The target is a zinc finger CHCC-type domain-containing protein from Hyphomicrobiales.

Target sequence: MAENQTPHFQNTDGHSEIEIPVKKFKCIGAYPPHDHPHIFLDMGKNKNIVCPYCSTKFTLNETLSARETIPTNCVVEQ

Starting antibody Fv (heavy chain H: and light chain L:, each numbered sequentially): VH: EVQLVESGGGLVQPDGSLRLSCAVSGYSFSSFYAMNWIRQAPGKGLEWVASVFGTGNTFYNPSVKGRITISRDDSKNTFYLQMNSLRAEDTAVYYCARTPFKNGEGGLGVWGQGTLVTVSS VL: DIQLTQSPSSLSASVGDRVTITCRASQSLNFLGYNYLNWYQQKPGKAPKLLIYAADELKSGVPSRFSGSGSGTDFTLTISSLQPEDFATYYCQQSFFELYTFGQGTKVEIK

The predicted pose of the binder on its target:
């Protein structure tokens, strides 16, 4: 059973910006064991937010499906 | 092998200021995840104080926010903890500690020897 | 904030004893099979020394009598046969959430 419904995104490849389909999410940085502390981020009324640990800029793209990112494959499969 | 040496501790009056240094040797800049300051009051447990990440971003324990600033000087391989408005409860041994970059673990694998800060009332 | 609670706060043991220390987290520390719980040993007047990371991974150079186990919220440090140099204080620590926290410590004393 899913324990946490909040989507998680990763930036192992070091992209400066990742487009995501949601405003509320967790950033982990790189995949374990190279991840930073997992932080909940909420864009609020804005269309982007910058992770304070890894400096990844996450930008809302509402045309993306729930598992889609640009660049591709930045969703953490749980 | 990375080694950390703290300095700058000493006796200071309440409401005073002090800057601690953490000199890094045996080096690897490009692969550390964070440098941390951890403190321990006499006879007490360990408390995280502040971190600076490779991105330059800083994080603070709420108990010290606004009075303490962590920073880094890459040209000197040195990290700093600026402490202002010091209180008796800030009396502690201050350690710098670093996540071991070689294996990517979240543990604090490298520690300095500590530097004592005493805030006398 | 993630609270870590160690049990016991102190214990007395003899050389050769099996010692078990527990750490309970107020939230799960498991993610994708990794448990972000670390164990440290600290002797008086010395800096802490990392023993175990990722709940059960022994840091290089640490004697094999030390082991870690557990997952999620409940973790255990075990010393299989206590040696004279193992009398120290032991701390658990989480490295998963943005505010790193330590347990209150467990002092292991000679009986």

All structures and binding outcomes here are computational predictions, and none was measured.

## Variant 1: L:F97D/L:Y100P

Benchmarked against the starting design, L:F97D/L:Y100P ranked higher for predicted binding. In CDR-L3, L:Phe97 had only grazed target Lys26, Pro37 and His38, and L:Asp97 still brushed the last two. L:Pro100 gave up the tyrosine's packing on Pro37. Elsewhere, L:Phe31 reached target Gln78 and L:Glu98 reached Ile39, while H:Phe53 lost Pro37 and H:Thr55 lost Tyr53 and Cys54.

The binder may have settled differently against the target, but neither edit can be credited alone. This became the template, the design on which further edits were made.

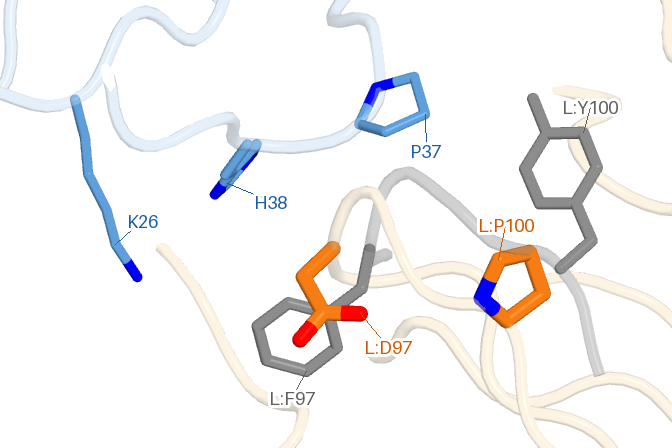
L:F97D/L:Y100P beside target Lys26, Pro37 and His38, with old side chains gray, new ones orange and target residues blue. These views use one predicted model apiece and draw its polar contacts as dashes; the discussion ignores those that don't recur across predictions.

## Variant 2: H:G104D

With H:G104D, the predicted grip on the target neither tightened nor loosened. H:Gly104 in CDR-H3 had made a backbone-to-backbone hydrogen bond with target Pro33, whereas aspartate made no lasting contact. That bond therefore seemed dispensable. The template stayed unchanged.

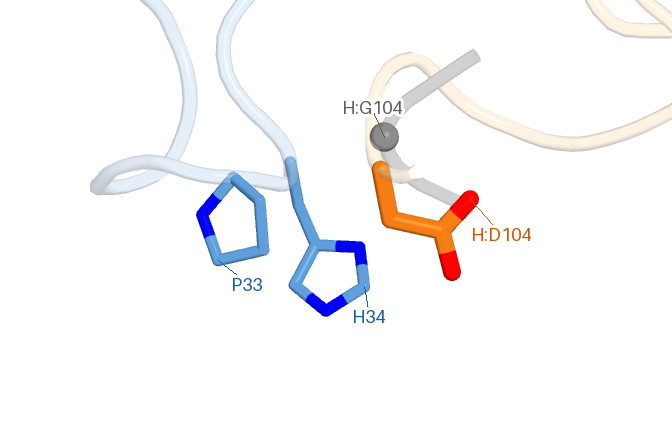
H:G104D with target Pro33 and His34.

## Variant 3: H:T99S/L:F96Y

Following H:T99S/L:F96Y, the binder was predicted to bind more strongly. Neither residue at H:99 in CDR-H3 had a steady target contact. In CDR-L3, L:Tyr96 kept the phenylalanine's packing and backbone hydrogen bond with target His38.

Tyrosine adds a hydroxyl while preserving the ring, but no new contact appeared to explain the gain. Both edits entered the template.

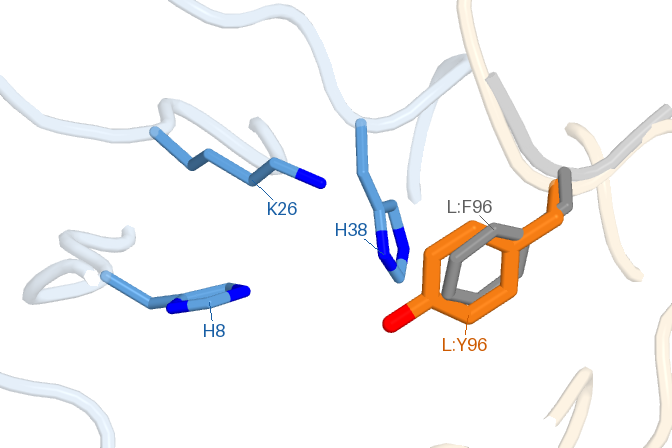
L:F96Y with target His8, Lys26 and His38.

## Variant 4: H:N57L/L:D97F

Engineered into the template, H:N57L/L:D97F greatly loosened predicted binding. H:Asn57 in CDR-H2 had hydrogen-bonded to the backbone of target Pro52. Leucine packed against Pro52 and Tyr53, but its side chain cannot form that bond. The restored L:Phe97 made no steady contact.

L:Leu32 gained target Val76, but H:Phe59 lost Pro52, L:Glu98 lost Ile39, and L:Tyr96 lost its backbone bond with His38. Losing hydrogen bonds on both chains plausibly hurt, though either edit could have been responsible. Both were dropped.

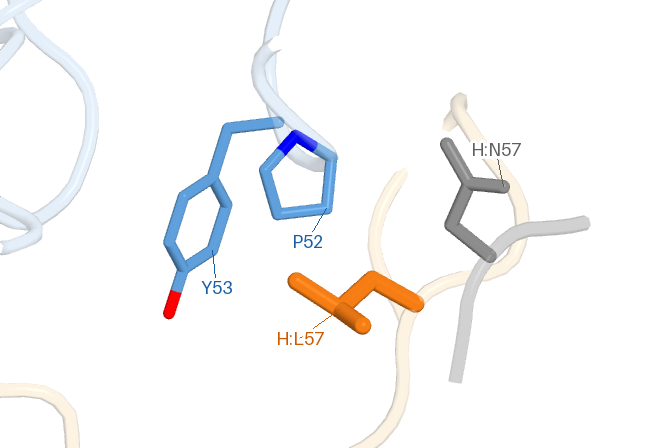
H:N57L with target Pro52 and Tyr53.

## Variant 5: L:N30S

L:N30S ranked about level with the template for predicted binding. Neither asparagine nor serine at this CDR-L1 position held a target contact, which fits an uneventful exchange of small polar residues. The template was retained.

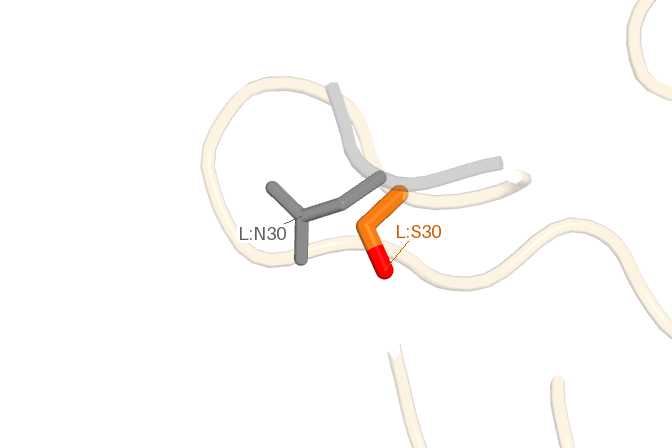
L:N30S, with no target residue close enough to be drawn.

## Variant 6: H:N103P/L:E98K

The modelled grip of H:N103P/L:E98K loosened sharply. H:Asn103 in CDR-H3 had packed on target Asp35 and shared a backbone hydrogen bond with it. Proline, which lacks a backbone NH, lay against His36 and Pro37 instead, and H:Gly104 lost its bond to Pro33.

L:Lys98 touched target Ile39 and Tyr53 just as glutamate had, despite the reversed charge. The altered heavy-chain loop, the charge reversal or both could have caused the loss. Neither edit was kept.

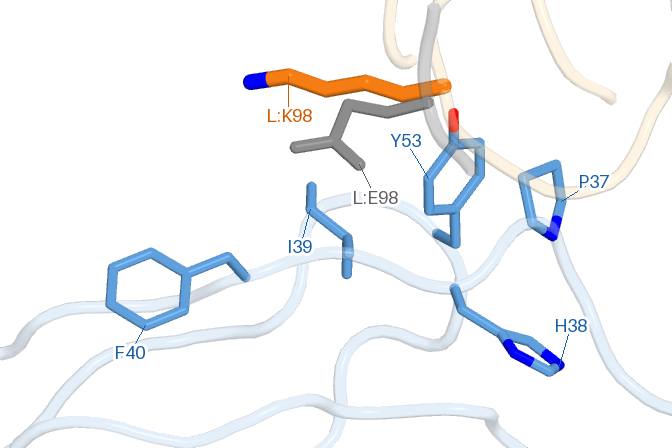
L:E98K with target Pro37, His38, Ile39, Phe40 and Tyr53.

## Variant 7: H:F59Y/H:G104L/L:Y34F

After H:F59Y/H:G104L/L:Y34F, predicted binding was about as strong as before. H:Tyr59 in CDR-H2 kept target Pro52 and Tyr53 and added Ile39. H:Leu104 traded the backbone bond with Pro33 for packing against it. L:Phe34 in CDR-L1 covered Pro32 and Pro33 as tyrosine had.

Aromatic rings stack well on proline, so the rings probably mattered more than the hydroxyls, although opposing effects could have cancelled. The template did not change.

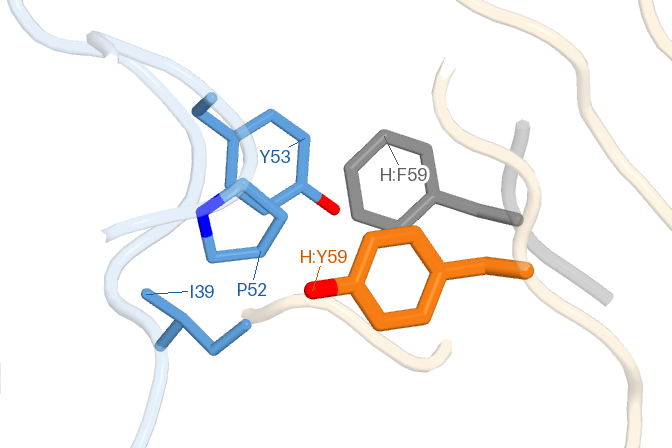
H:F59Y with target Ile39, Pro52 and Tyr53.

## Variant 8: L:E98R

Introduced alone, L:E98R greatly loosened predicted binding. Arginine still packed on target Ile39 and Tyr53, so the contacts do not explain the drop. Together with the lysine in variant 6, it suggests that a long, positively charged side chain suits this site poorly. L:Glu98 stayed.

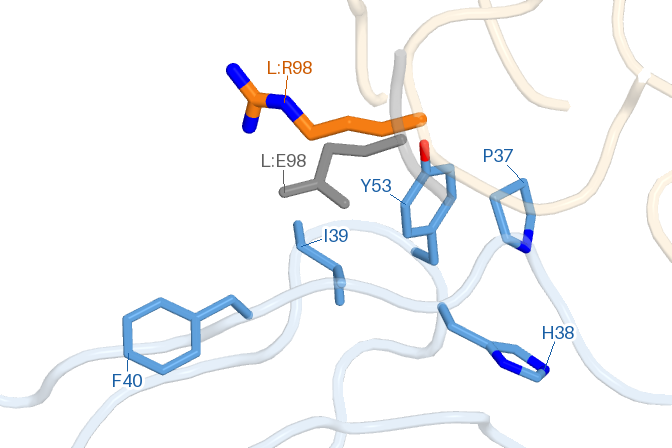
L:E98R with target Pro37, His38, Ile39, Phe40 and Tyr53.

## Variant 9: H:F101Y/H:G104N

Compared with the template, H:F101Y/H:G104N ranked about equally for predicted binding. H:Phe101 in CDR-H3 had packed on target His36 and Tyr53. Tyrosine lost His36 but kept Tyr53 and hydrogen-bonded to its backbone. H:Asn104 only skimmed Pro33 and His34, without glycine's backbone bond, and L:Phe31 lost Gln78.

The new hydrogen bond may simply have offset these losses. Neither edit was carried forward.

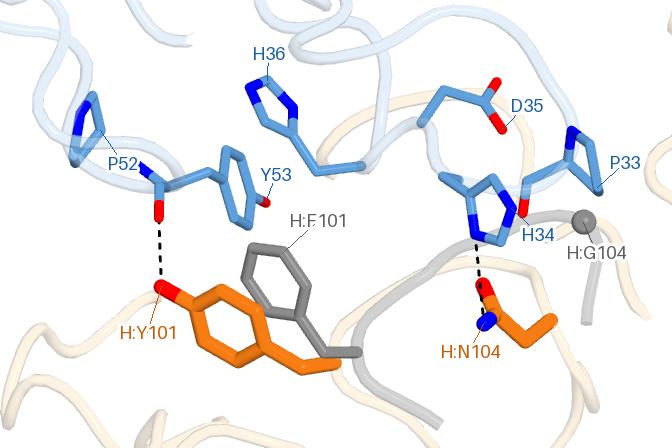
H:F101Y/H:G104N with target Pro33, His34, Asp35, His36, Pro52 and Tyr53.

## Variant 10: H:N57S

The computed grip of H:N57S was essentially unchanged. Serine reproduced both the packing on target Pro52 and the hydrogen bond to its backbone. Set beside the leucine in variant 4, this suggests that a small hydrogen-bond donor is what the position needs, though that leucine was never tried alone. The template kept asparagine.

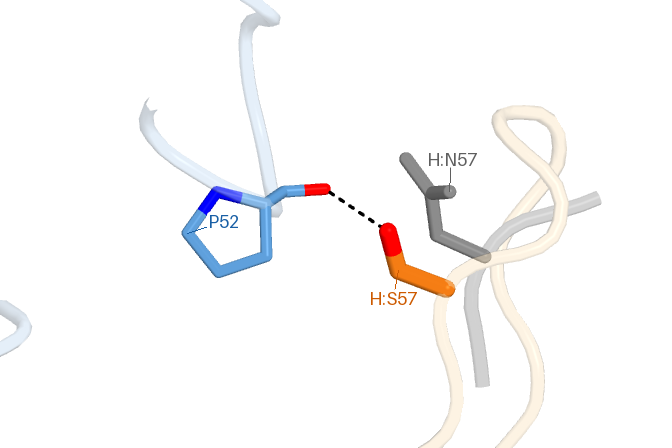
H:N57S with target Pro52.

## Variant 11: H:N103D

Following H:N103D, the binder was expected to bind more weakly. Aspartate hydrogen-bonded to target His34 but lost asparagine's packing and backbone bond with Asp35. H:Lys102 exchanged its packing on His34 for a hydrogen bond from its own backbone, and H:Gly104 lost its bond to Pro33.

A negative charge near target Asp35 may have pushed the loop into a less favorable position. The edit was discarded.

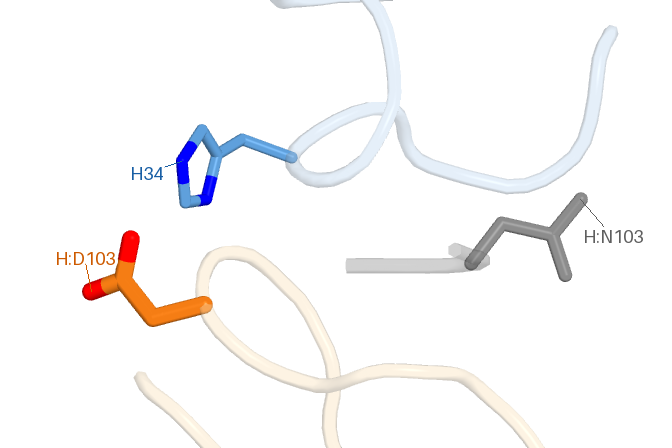
H:N103D with target His34, the old binder laid onto the new pose.

## Variant 12: H:F32Y/L:N30S/L:S95D

Built into the template, H:F32Y/L:N30S/L:S95D tightened predicted binding. None of these positions, in CDR-H1, CDR-L1 and CDR-L3 respectively, contacted the target steadily before or after. H:Asn103 even lost its backbone bond with target Asp35, and L:Phe31 lost Pro32, so the contacts leave the gain unexplained.

L:N30S had been neutral alone, which points toward the other edits or the combination, perhaps acting through loop shape or charge. All three joined the template.

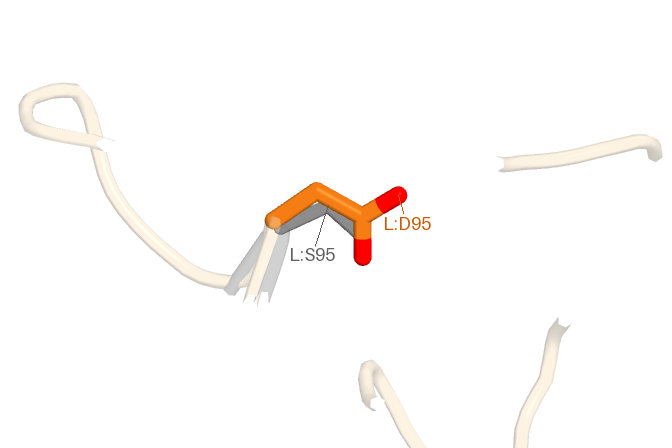
L:S95D, with no target residue near enough to be drawn.

## Variant 13: H:K102R

Benchmarked against the updated template, H:K102R ranked higher for predicted binding. Lysine at this CDR-H3 position had packed on target His34 and His36. Arginine kept both, added packing on Asp35 and hydrogen-bonded to the backbone of His34.

Its flat guanidinium group carries the same charge but offers more surface and more donors, which probably fitted this histidine-rich loop better. This single edit was carried forward.

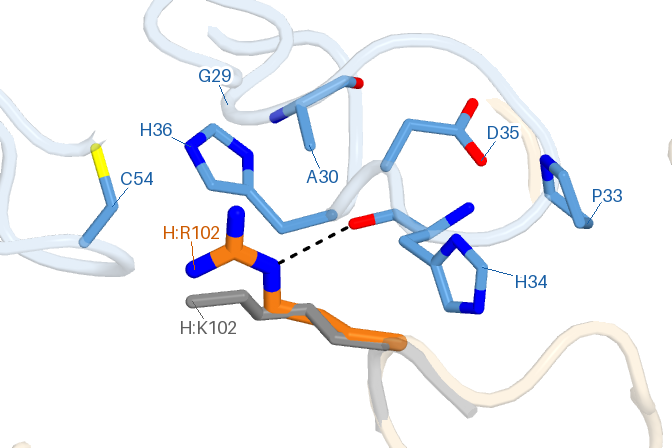
H:K102R with target residues including His34, Asp35 and His36.

## Variant 14: L:Y34P/L:Y96R

With L:Y34P/L:Y96R, the predicted grip loosened. L:Pro34 kept target Pro32 but lost Pro33. In the current template, L:Tyr96 packed on target Glu3 and His38 and hydrogen-bonded to Glu3. Arginine kept only the backbone bond with His38 and brought a positive charge close to target Lys26.

L:Asp97 gained a salt bridge with Lys26 and L:Leu32 reached Val76, apparently too little to make up for two lost rings and the likely repulsion. Both edits were dropped.

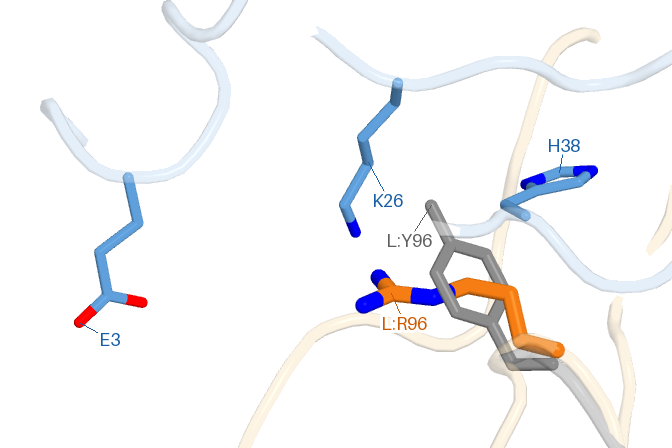
L:Y96R with target Glu3, Lys26 and His38.

## Variant 15: L:L32G/L:Y96W

After L:L32G/L:Y96W, the binder was predicted to bind more weakly. Glycine removed the packing of L:Leu32, in CDR-L1, on target Tyr31 and Pro32. L:Trp96 preserved both interactions with His38 but lost Glu3. L:Phe31 traded target His8 for Pro32, and H:Arg102 gained a hydrogen bond from its backbone to His34.

The missing leucine, the lost Glu3 contact or both probably accounted for the decline. The template was kept.

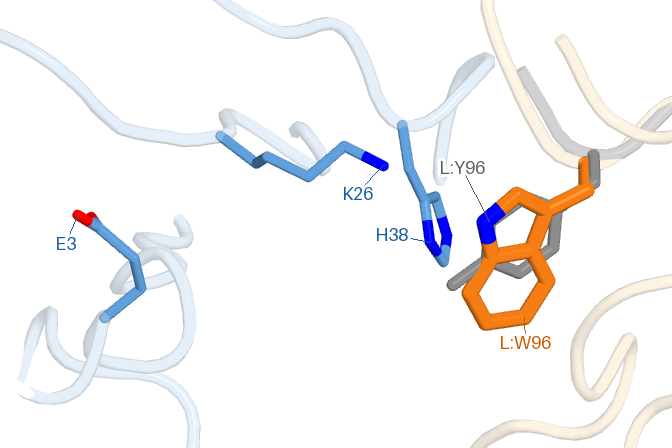
L:Y96W with target Glu3, Lys26 and His38.

## The final design

The best design overall was variant 13, which ranked far above the start for predicted binding and had a confidently modelled interface. It carried H:F32Y/H:T99S/H:K102R and L:N30S/L:S95D/L:F96Y/L:F97D/L:Y100P.

Final sequence: VH: EVQLVESGGGLVQPDGSLRLSCAVSGYSFSSYYAMNWIRQAPGKGLEWVASVFGTGNTFYNPSVKGRITISRDDSKNTFYLQMNSLRAEDTAVYYCARSPFRNGEGGLGVWGQGTLVTVSS VL: DIQLTQSPSSLSASVGDRVTITCRASQSLSFLGYNYLNWYQQKPGKAPKLLIYAADELKSGVPSRFSGSGSGTDFTLTISSLQPEDFATYYCQQDYDELPTFGQGTKVEIK

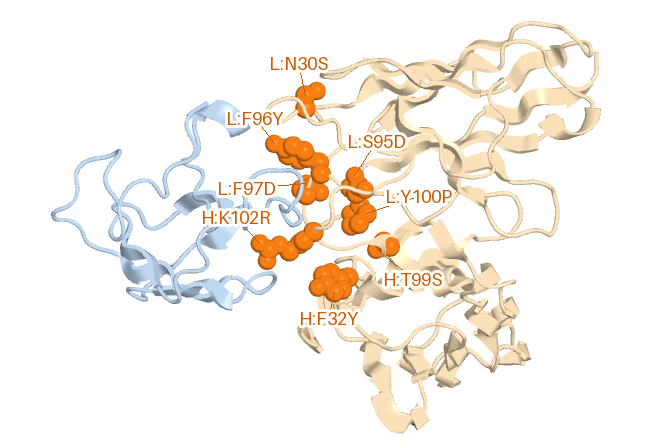
The whole final complex, with the target pale blue, the binder pale orange and side chains that differ from the start as orange spheres.

## What this target wants

The predictions favor a binder that covers the target loop from Tyr31 to His38. Arginine at H:102, against His34, Asp35 and His36, was the only gain traced to a single edit. The light chain supplied nonpolar cover: L:Leu32 on Tyr31 and Pro32, an aromatic at L:34 on Pro32 and Pro33, and L:Phe31 on His8, Ile28, His38, Val76 and Gln78. L:Tyr36 hydrogen-bonded to Asp35, and L:Tyr96 linked His38 with Glu3.

Around target Pro52 and Tyr53, the models favor rings at H:53, H:59 and H:101, a small donor such as asparagine or serine at H:57, and glutamate at L:98. H:104 tolerated varied side chains.

The predictions argue most clearly against positive charge at L:98 and aspartate at H:103. Leucine at H:57, proline at H:103 or L:34, glycine at L:32, arginine or tryptophan at L:96, and a return to phenylalanine at L:97 also look best avoided, though each fared poorly only as part of a pair.